Fitting an antibody to a mixed surface on TIM50

An antibody that meets oily side chains, exposed backbone and charged groups in one patch has to cover the first while replacing the water that the others give up. That is the problem posed by this site on the FCP1 homology domain of TIM50, a mitochondrial inner membrane translocase subunit from Yarrowia lipolytica. Every structure and binding outcome here is a computational prediction, and none comes from an experiment.

The target sequence: PYQRPLTLVIALDDLLVHQEWSREHGWRVAKRPGVDYFLGYLGQYYEIVLFSSQYMANCEKLIMKLDPYHAWFSHVLTREHTTYEDGKLVKDLSLMNRDMGKIIIIDPDTGCTMKQPENSIPIEPWKGTPGDKELVKLIPFLEWL

The starting antibody Fv: VH: QVQLQESGPGLVKPSETLSLTCTVSGFVNNAHLWHWVRQAPGKGLEWLGVIRRSGRTTYNTPFTSRLTISVDTSKNQFSLKLSSVTAADTAVYYCARSMRPYFAHWGQGTLVTVSS VL: EIVLTQSPDFQSVTPKEKVTITCRASQSVLENLHWYQQKPDQSPKLLIKHIDELASGIPSRFSGSGSGTDFTLTINSLEAEDAATYYCQQGFRRQLTFGQGTKLEIK

This is the structural model for those sequences.
Amino acid sequence: PYQRPLTLVIALDDLLVHQEWSREHGWRVAKRPGVDYFLGYLGQYYEIVLFSSQYMANCEKLIMKLDPYHAWFSHVLTREHTTYEDGKLVKDLSLMNRDMGKIIIIDPDTGCTMKQPENSIPIEPWKGTPGDKELVKLIPFLEWL
Amino acid sequence: QVQLQESGPGLVKPSETLSLTCTVSGFVNNAHLWHWVRQAPGKGLEWLGVIRRSGRTTYNTPFTSRLTISVDTSKNQFSLKLSSVTAADTAVYYCARSMRPYFAHWGQGTLVTVSS
Amino acid sequence: EIVLTQSPDFQSVTPKEKVTITCRASQSVLENLHWYQQKPDQSPKLLIKHIDELASGIPSRFSGSGSGTDFTLTINSLEAEDAATYYCQQGFRRQLTFGQGTKLEIK
């Protein structure tokens, strides 16, 4: 019998993109270096689930721009799928109907992963720095899992 | 914060099985790779293998026929069994955990001597 | 198998001098090259990760450089406490190997 692949749950903000607001320019969005390679390559090994803390209405255009052919994200979860605990939005992995031993979450906001910290991979939030290599550096580790 | 401690017999007879346990205190929720490394006296570091949270293992090629690594996640423990030992297996054995394929946290090491 | 070859095997050095240790990989490891210090009767200690990133608590006299297959650990002003054995390590593509080690002694 076939076994399900590992599930990789990833954040949108400050992991794949960085969004800034200014009075001069409104919202500006930067795409993290290496994101296309990261998603395209790891899709061979993982079921990739995007989990954003934003409402779908606020992020759907950005998600469509990031994955215009619907090729990378098997599922998209948004704030509507979070729970509220201790004043924080929490991404509760137990609600995903997956084997907990086979879920990995990458989210720079540690508050939202507090329910299952053992499933998380720590990473610093990306703030738009050009030439960032952190996604590419994660690939060898994710291949190990 | 995180501490790893190797335990097991310090003396093993040739042809028998070397058995060690690594206990991780201060449980770190995001450790995904748990390794064994050894160092023969006066020699360099030698990676033996790794176990993941899922229980899946990868062993260094020379050890694939003799090495078993297992994990009990409920006790924060993982174990090493090395069968059919010889004097060449005399070494300090380290456990190590990592969130990346490098080692920030090492146990203190335990010497295992293979001798009649 | 990716083999890491360090040079030199041994070096006797004077305090305050600059020390360079090299590590050569048999094939490219990209940025997956890390350095450790091991003092007698102690566990190894991570010095540098990903070629040039200092680990937490490591003095700035340590630095790393290189790319692909050729890598260098530098100690800019050697202190007596730096007498130790130094290892490079790679973890590319589910393969983990160490260099053979470079022992530094103080003259």

Residues are numbered sequentially along each chain. At the start, both antibody chains surround target W144, the first heavy-chain loop lies near target E118, and light-chain glutamates pair with target K133 and K137. Each variant is made from and compared with the best design so far, called the reference.

Heavy-chain V28T leaves predicted binding about the same. The valine has no stable contact with the target, and the similarly sized threonine only grazes target E118, so its hydroxyl probably has little to do. The starting design remains the reference.

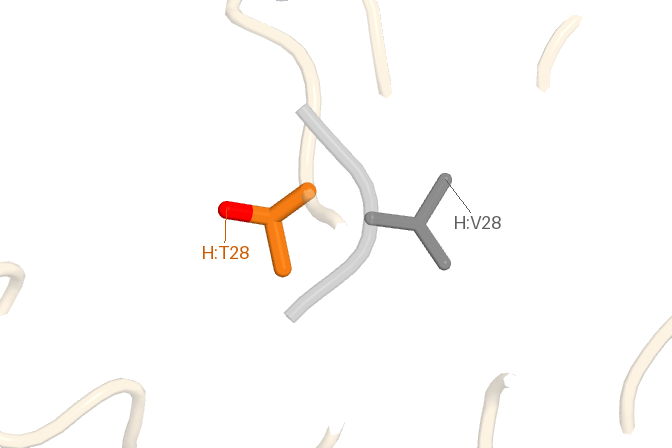
Heavy-chain V28T, with the old binder laid onto the new pose, the old side chain gray and the new one orange; target residues, blue in close-ups, are too distant to appear. Here and below, any dashes link polar atoms that lie close in one sampled model; the description keeps to bonds found in a majority of the models.

Heavy-chain M99L and R100G together give a predicted gain. Leucine keeps the methionine's contact with target P122 and also reaches F141, a good hydrophobic partner. Glycine gives up the arginine's hydrogen bond to the target P122 backbone and its contact with L138, and only brushes F141. Better packing or the removal of a bulky charge could be responsible, and both mutations are carried forward.

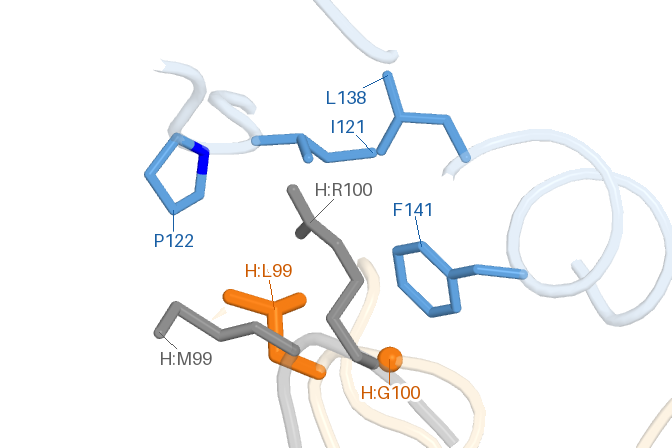
Heavy-chain M99L and R100G with target I121, P122, L138 and F141.

Heavy-chain G100I is predicted to bind worse. Isoleucine rests against target F141, which glycine hardly reaches, but heavy-chain L33 loses its contacts with target F141 and L145. The added bulk seems to disturb neighbouring packing, and glycine stays.

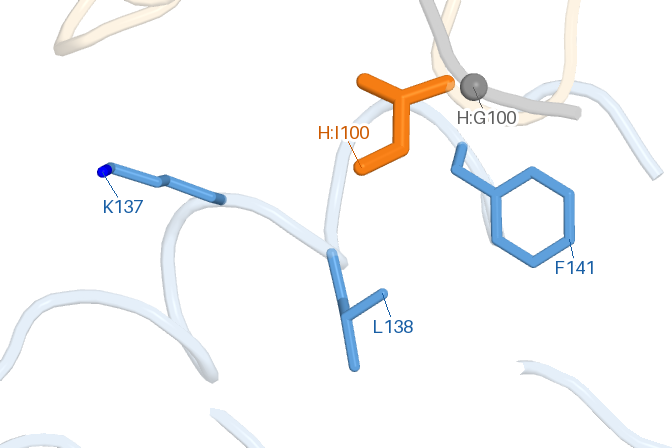
Heavy-chain G100I beside target K137, L138 and F141.

With heavy-chain P101V comes a large predicted gain. Proline touches target P140, whereas valine meets P140, F141 and W144 at once. A compact, branched hydrocarbon appears to suit the space among these rings, even though light-chain F92 loses contact with target P140. This variant becomes the reference.

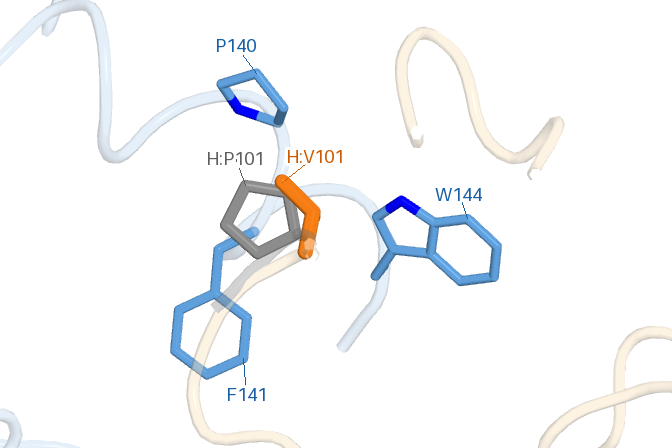
Heavy-chain P101V with target P140, F141 and W144.

The variant carrying light-chain E31Y and L96M is predicted to bind better, and both mutations are kept. Tyrosine gives up the glutamate's salt bridge to target K133 but lies across K133, V136 and K137. Lysines have long hydrocarbon stems, so an aromatic ring can be a reasonable partner for them. Methionine contacts target W144, as leucine does. Either mutation could account for the gain.

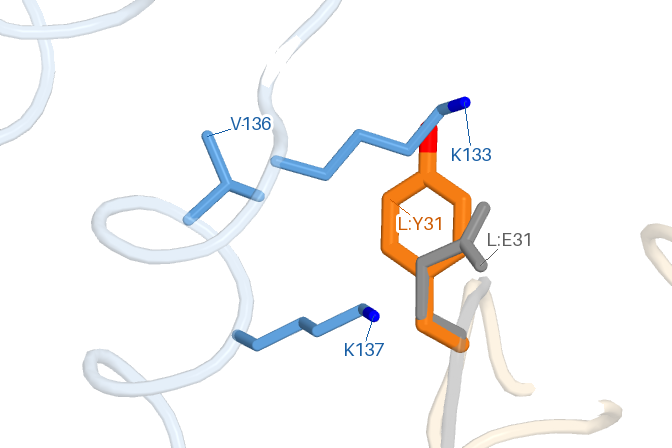
Light-chain E31Y with target K133, V136 and K137.

Combining heavy-chain N29H and G100L produces a predicted loss. Asparagine sits against target E118 and hydrogen-bonds to the S120 backbone, while histidine only skims that stretch. Nearby, heavy-chain F27 loses its packing and heavy-chain N30 its backbone hydrogen bond to target E118. Leucine does reach target F141, but may be too bulky there. Neither mutation is kept.

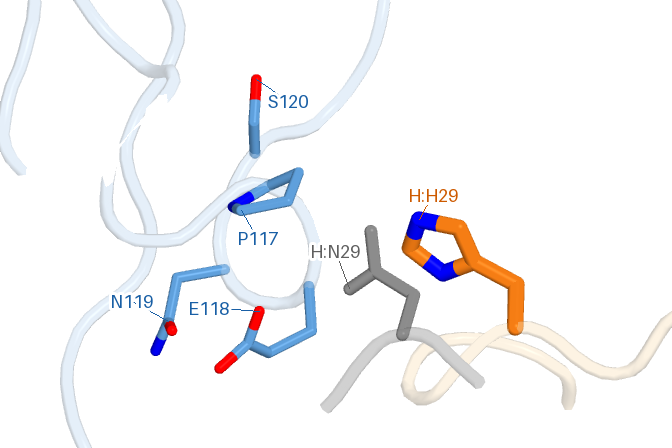
Heavy-chain N29H near target P117, E118, N119 and S120.

Heavy-chain N29T with L99Y is also predicted to bind worse. Threonine makes no lasting contact, and heavy-chain F27 and N30 again lose those interactions. Tyrosine keeps the leucine's contact with target F141 but drops P122. The repeated pattern suggests that heavy-chain N29 helps seat its loop, though the tyrosine may share the cost. The reference is unchanged.

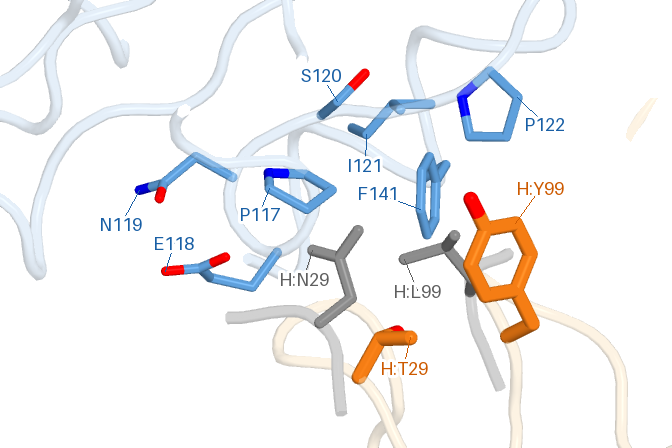
Heavy-chain L99Y and N29T with target P117 through P122 and F141.

Heavy-chain N30D brings a large predicted loss and is discarded. Asparagine lies against target E118, their backbones joined by a hydrogen bond, whereas aspartate holds no steady contact. Heavy-chain F27 also leaves target P117 and E118, and heavy-chain N29 loses its bond to target S120. Since asparagine and aspartate have nearly the same shape, repulsion from the negative charge of target E118 is a likely cause.

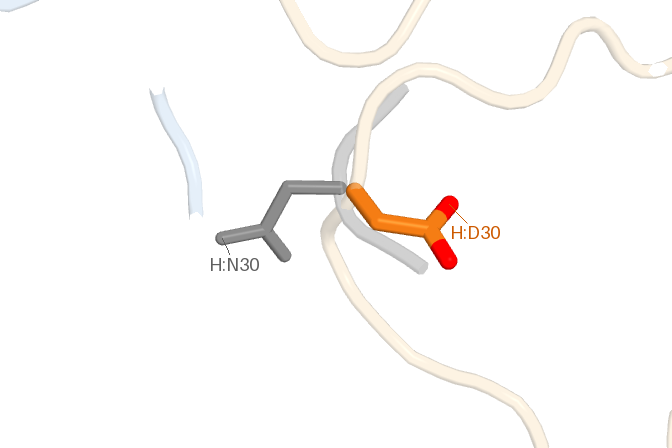
Heavy-chain N30D, with the old binder laid onto the new pose and no target residue near enough to draw.

Heavy-chain G100P paired with light-chain M96V is predicted to bind far worse. Proline reaches target F141 and valine still touches W144, but heavy-chain L33, T58 and L99 lose their contacts with target L145, W144 and P122, respectively. A rigid proline in place of flexible glycine may reshape the loop, or the shorter valine may fit less well. The pair is dropped.

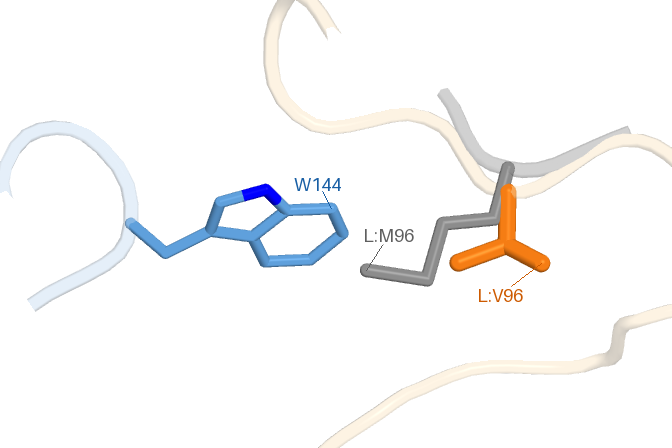
Light-chain M96V beside target W144.

For heavy-chain N30K and R52Y together, the result is a large predicted loss. In the reference, the asparagine bonds through its backbone to target E118, and the arginine hydrogen-bonds to the backbone of target W144. The variant cannot be placed reliably on the target, so its contacts offer no explanation. The reference stands.

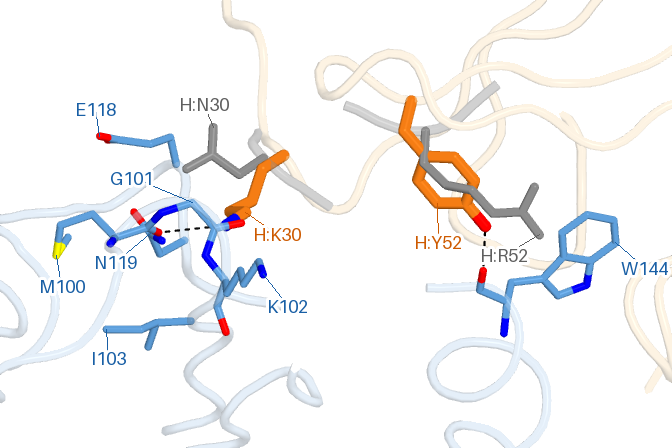
Heavy-chain N30K and R52Y with target residues including M100, E118, N119 and W144.

When heavy-chain N30K comes with G100S, the design is predicted to bind worse. Lysine preserves the backbone bond to target E118 and adds contact with N119, while serine, like glycine, scarcely meets F141. Elsewhere, heavy-chain F27 loses target P117 and light-chain N32 loses target P140. These shifts do not show which mutation is responsible, and neither is retained.

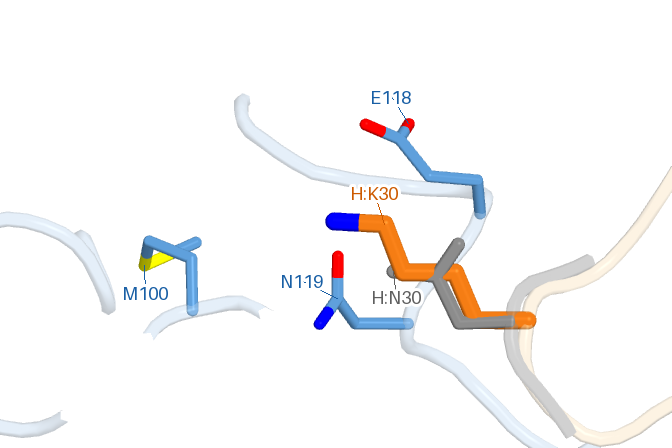
Heavy-chain N30K near target M100, E118 and N119.

Heavy-chain V28T plus A31L gives a predicted loss. Threonine makes no stable contact. Leucine extends the alanine's reach from target I121 and L145 to I104, N119 and S120 as well, yet heavy-chain F27 loses its packing and heavy-chain N29 its bond to target S120. Because V28T alone is neutral in the starting design, the likelier cause is the larger leucine displacing the loop. The variant is set aside.

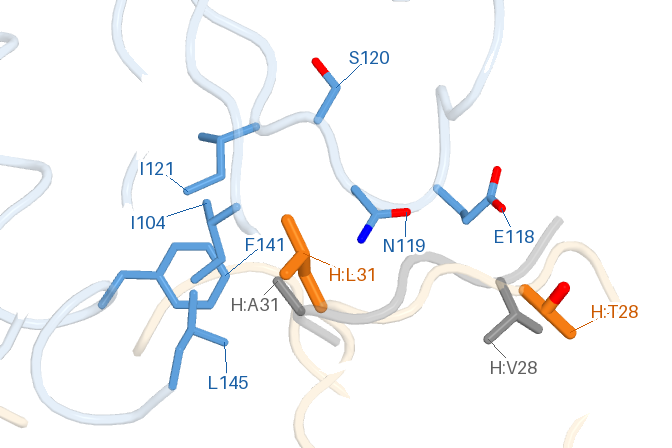
Heavy-chain A31L and V28T with target residues including I104, N119, S120, I121 and L145.

Light-chain F92M makes little difference to predicted binding. Phenylalanine rests on target P140, while methionine finds no settled partner. That ring contact therefore looks dispensable, although the reference keeps its phenylalanine.

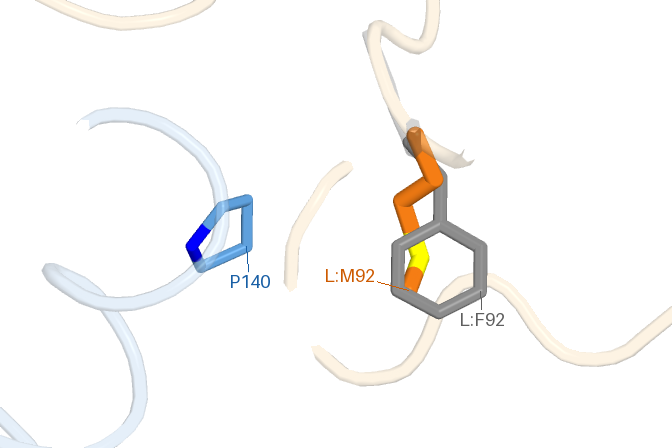
Light-chain F92M beside target P140.

Heavy-chain F103L with light-chain Q95P yields a slight predicted gain and becomes the reference. Neither phenylalanine nor leucine steadily touches the target, and proline gives up the glutamine's faint contact with target W144. Light-chain R94 gains packing against that tryptophan as heavy-chain T58 loses it. The contacts do not explain the gain, which may reflect a small change in loop shape.

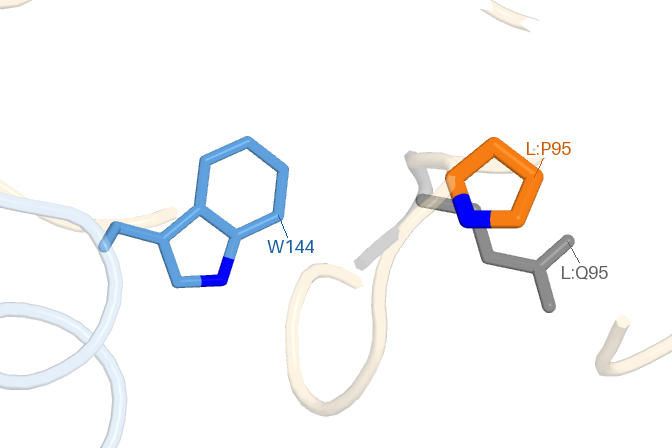
Light-chain Q95P near target W144.

With heavy-chain F27H and light-chain Y31E, predicted binding is about level, so the reference stays. Histidine loses the phenylalanine's contacts with target P117 and E118. Glutamate restores the salt bridge to target K133 and still touches K137, but not V136. The mutations may offset each other, or both may matter little, which cautions against crediting the earlier gain to the tyrosine alone.

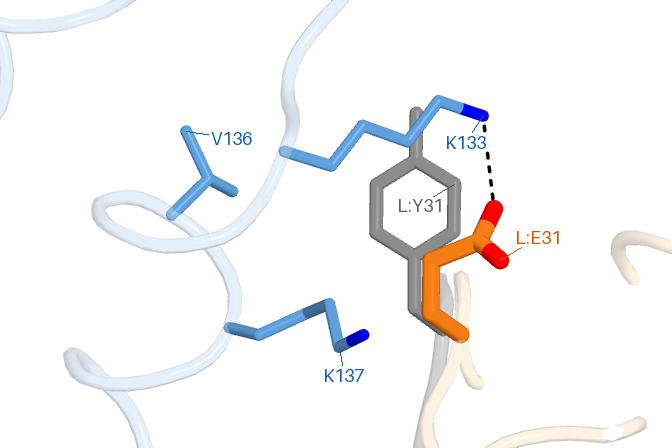
Light-chain Y31E with target K133, V136 and K137.

The best design overall carries heavy-chain M99L, R100G, P101V and F103L, and light-chain E31Y, Q95P and L96M. It is predicted to bind far better than the start, and its interface is modelled with confidence.

Its sequence: VH: QVQLQESGPGLVKPSETLSLTCTVSGFVNNAHLWHWVRQAPGKGLEWLGVIRRSGRTTYNTPFTSRLTISVDTSKNQFSLKLSSVTAADTAVYYCARSLGVYLAHWGQGTLVTVSS VL: EIVLTQSPDFQSVTPKEKVTITCRASQSVLYNLHWYQQKPDQSPKLLIKHIDELASGIPSRFSGSGSGTDFTLTINSLEAEDAATYYCQQGFRRPMTFGQGTKLEIK

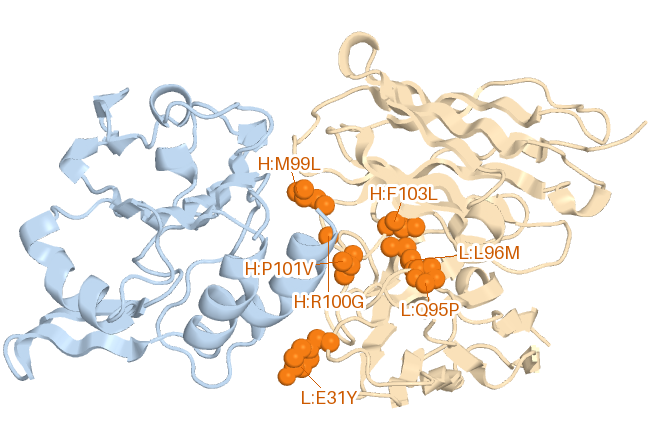
The whole final complex, with the target pale blue, the binder pale orange and the side chains that differ from the start as orange spheres.

The predictions favor a close hydrophobic fit around target P140, F141 and W144. Valine at heavy-chain 101 has the clearest support, since its large gain comes from a single mutation. Leucine at heavy-chain 99 and glycine at 100 are favored as a pair. Heavy-chain L33, W47 and V50 and light-chain M96 add nonpolar cover for target W144, while heavy-chain R52 and R56 bond to the nearby target backbone, though none of these is tested alone. Beside the target lysines, light-chain 31 appears to accept either tyrosine or glutamate.

Along target P117 to S120, the predictions favor keeping asparagines at heavy-chain 29 and 30 for their hydrogen bonds to the target backbone, with a small alanine at heavy-chain 31. They argue most directly against a negative charge at heavy-chain 30 and bulk at heavy-chain 100. On this surface, a larger side chain is best judged by what its neighbours lose as well as by what it newly touches.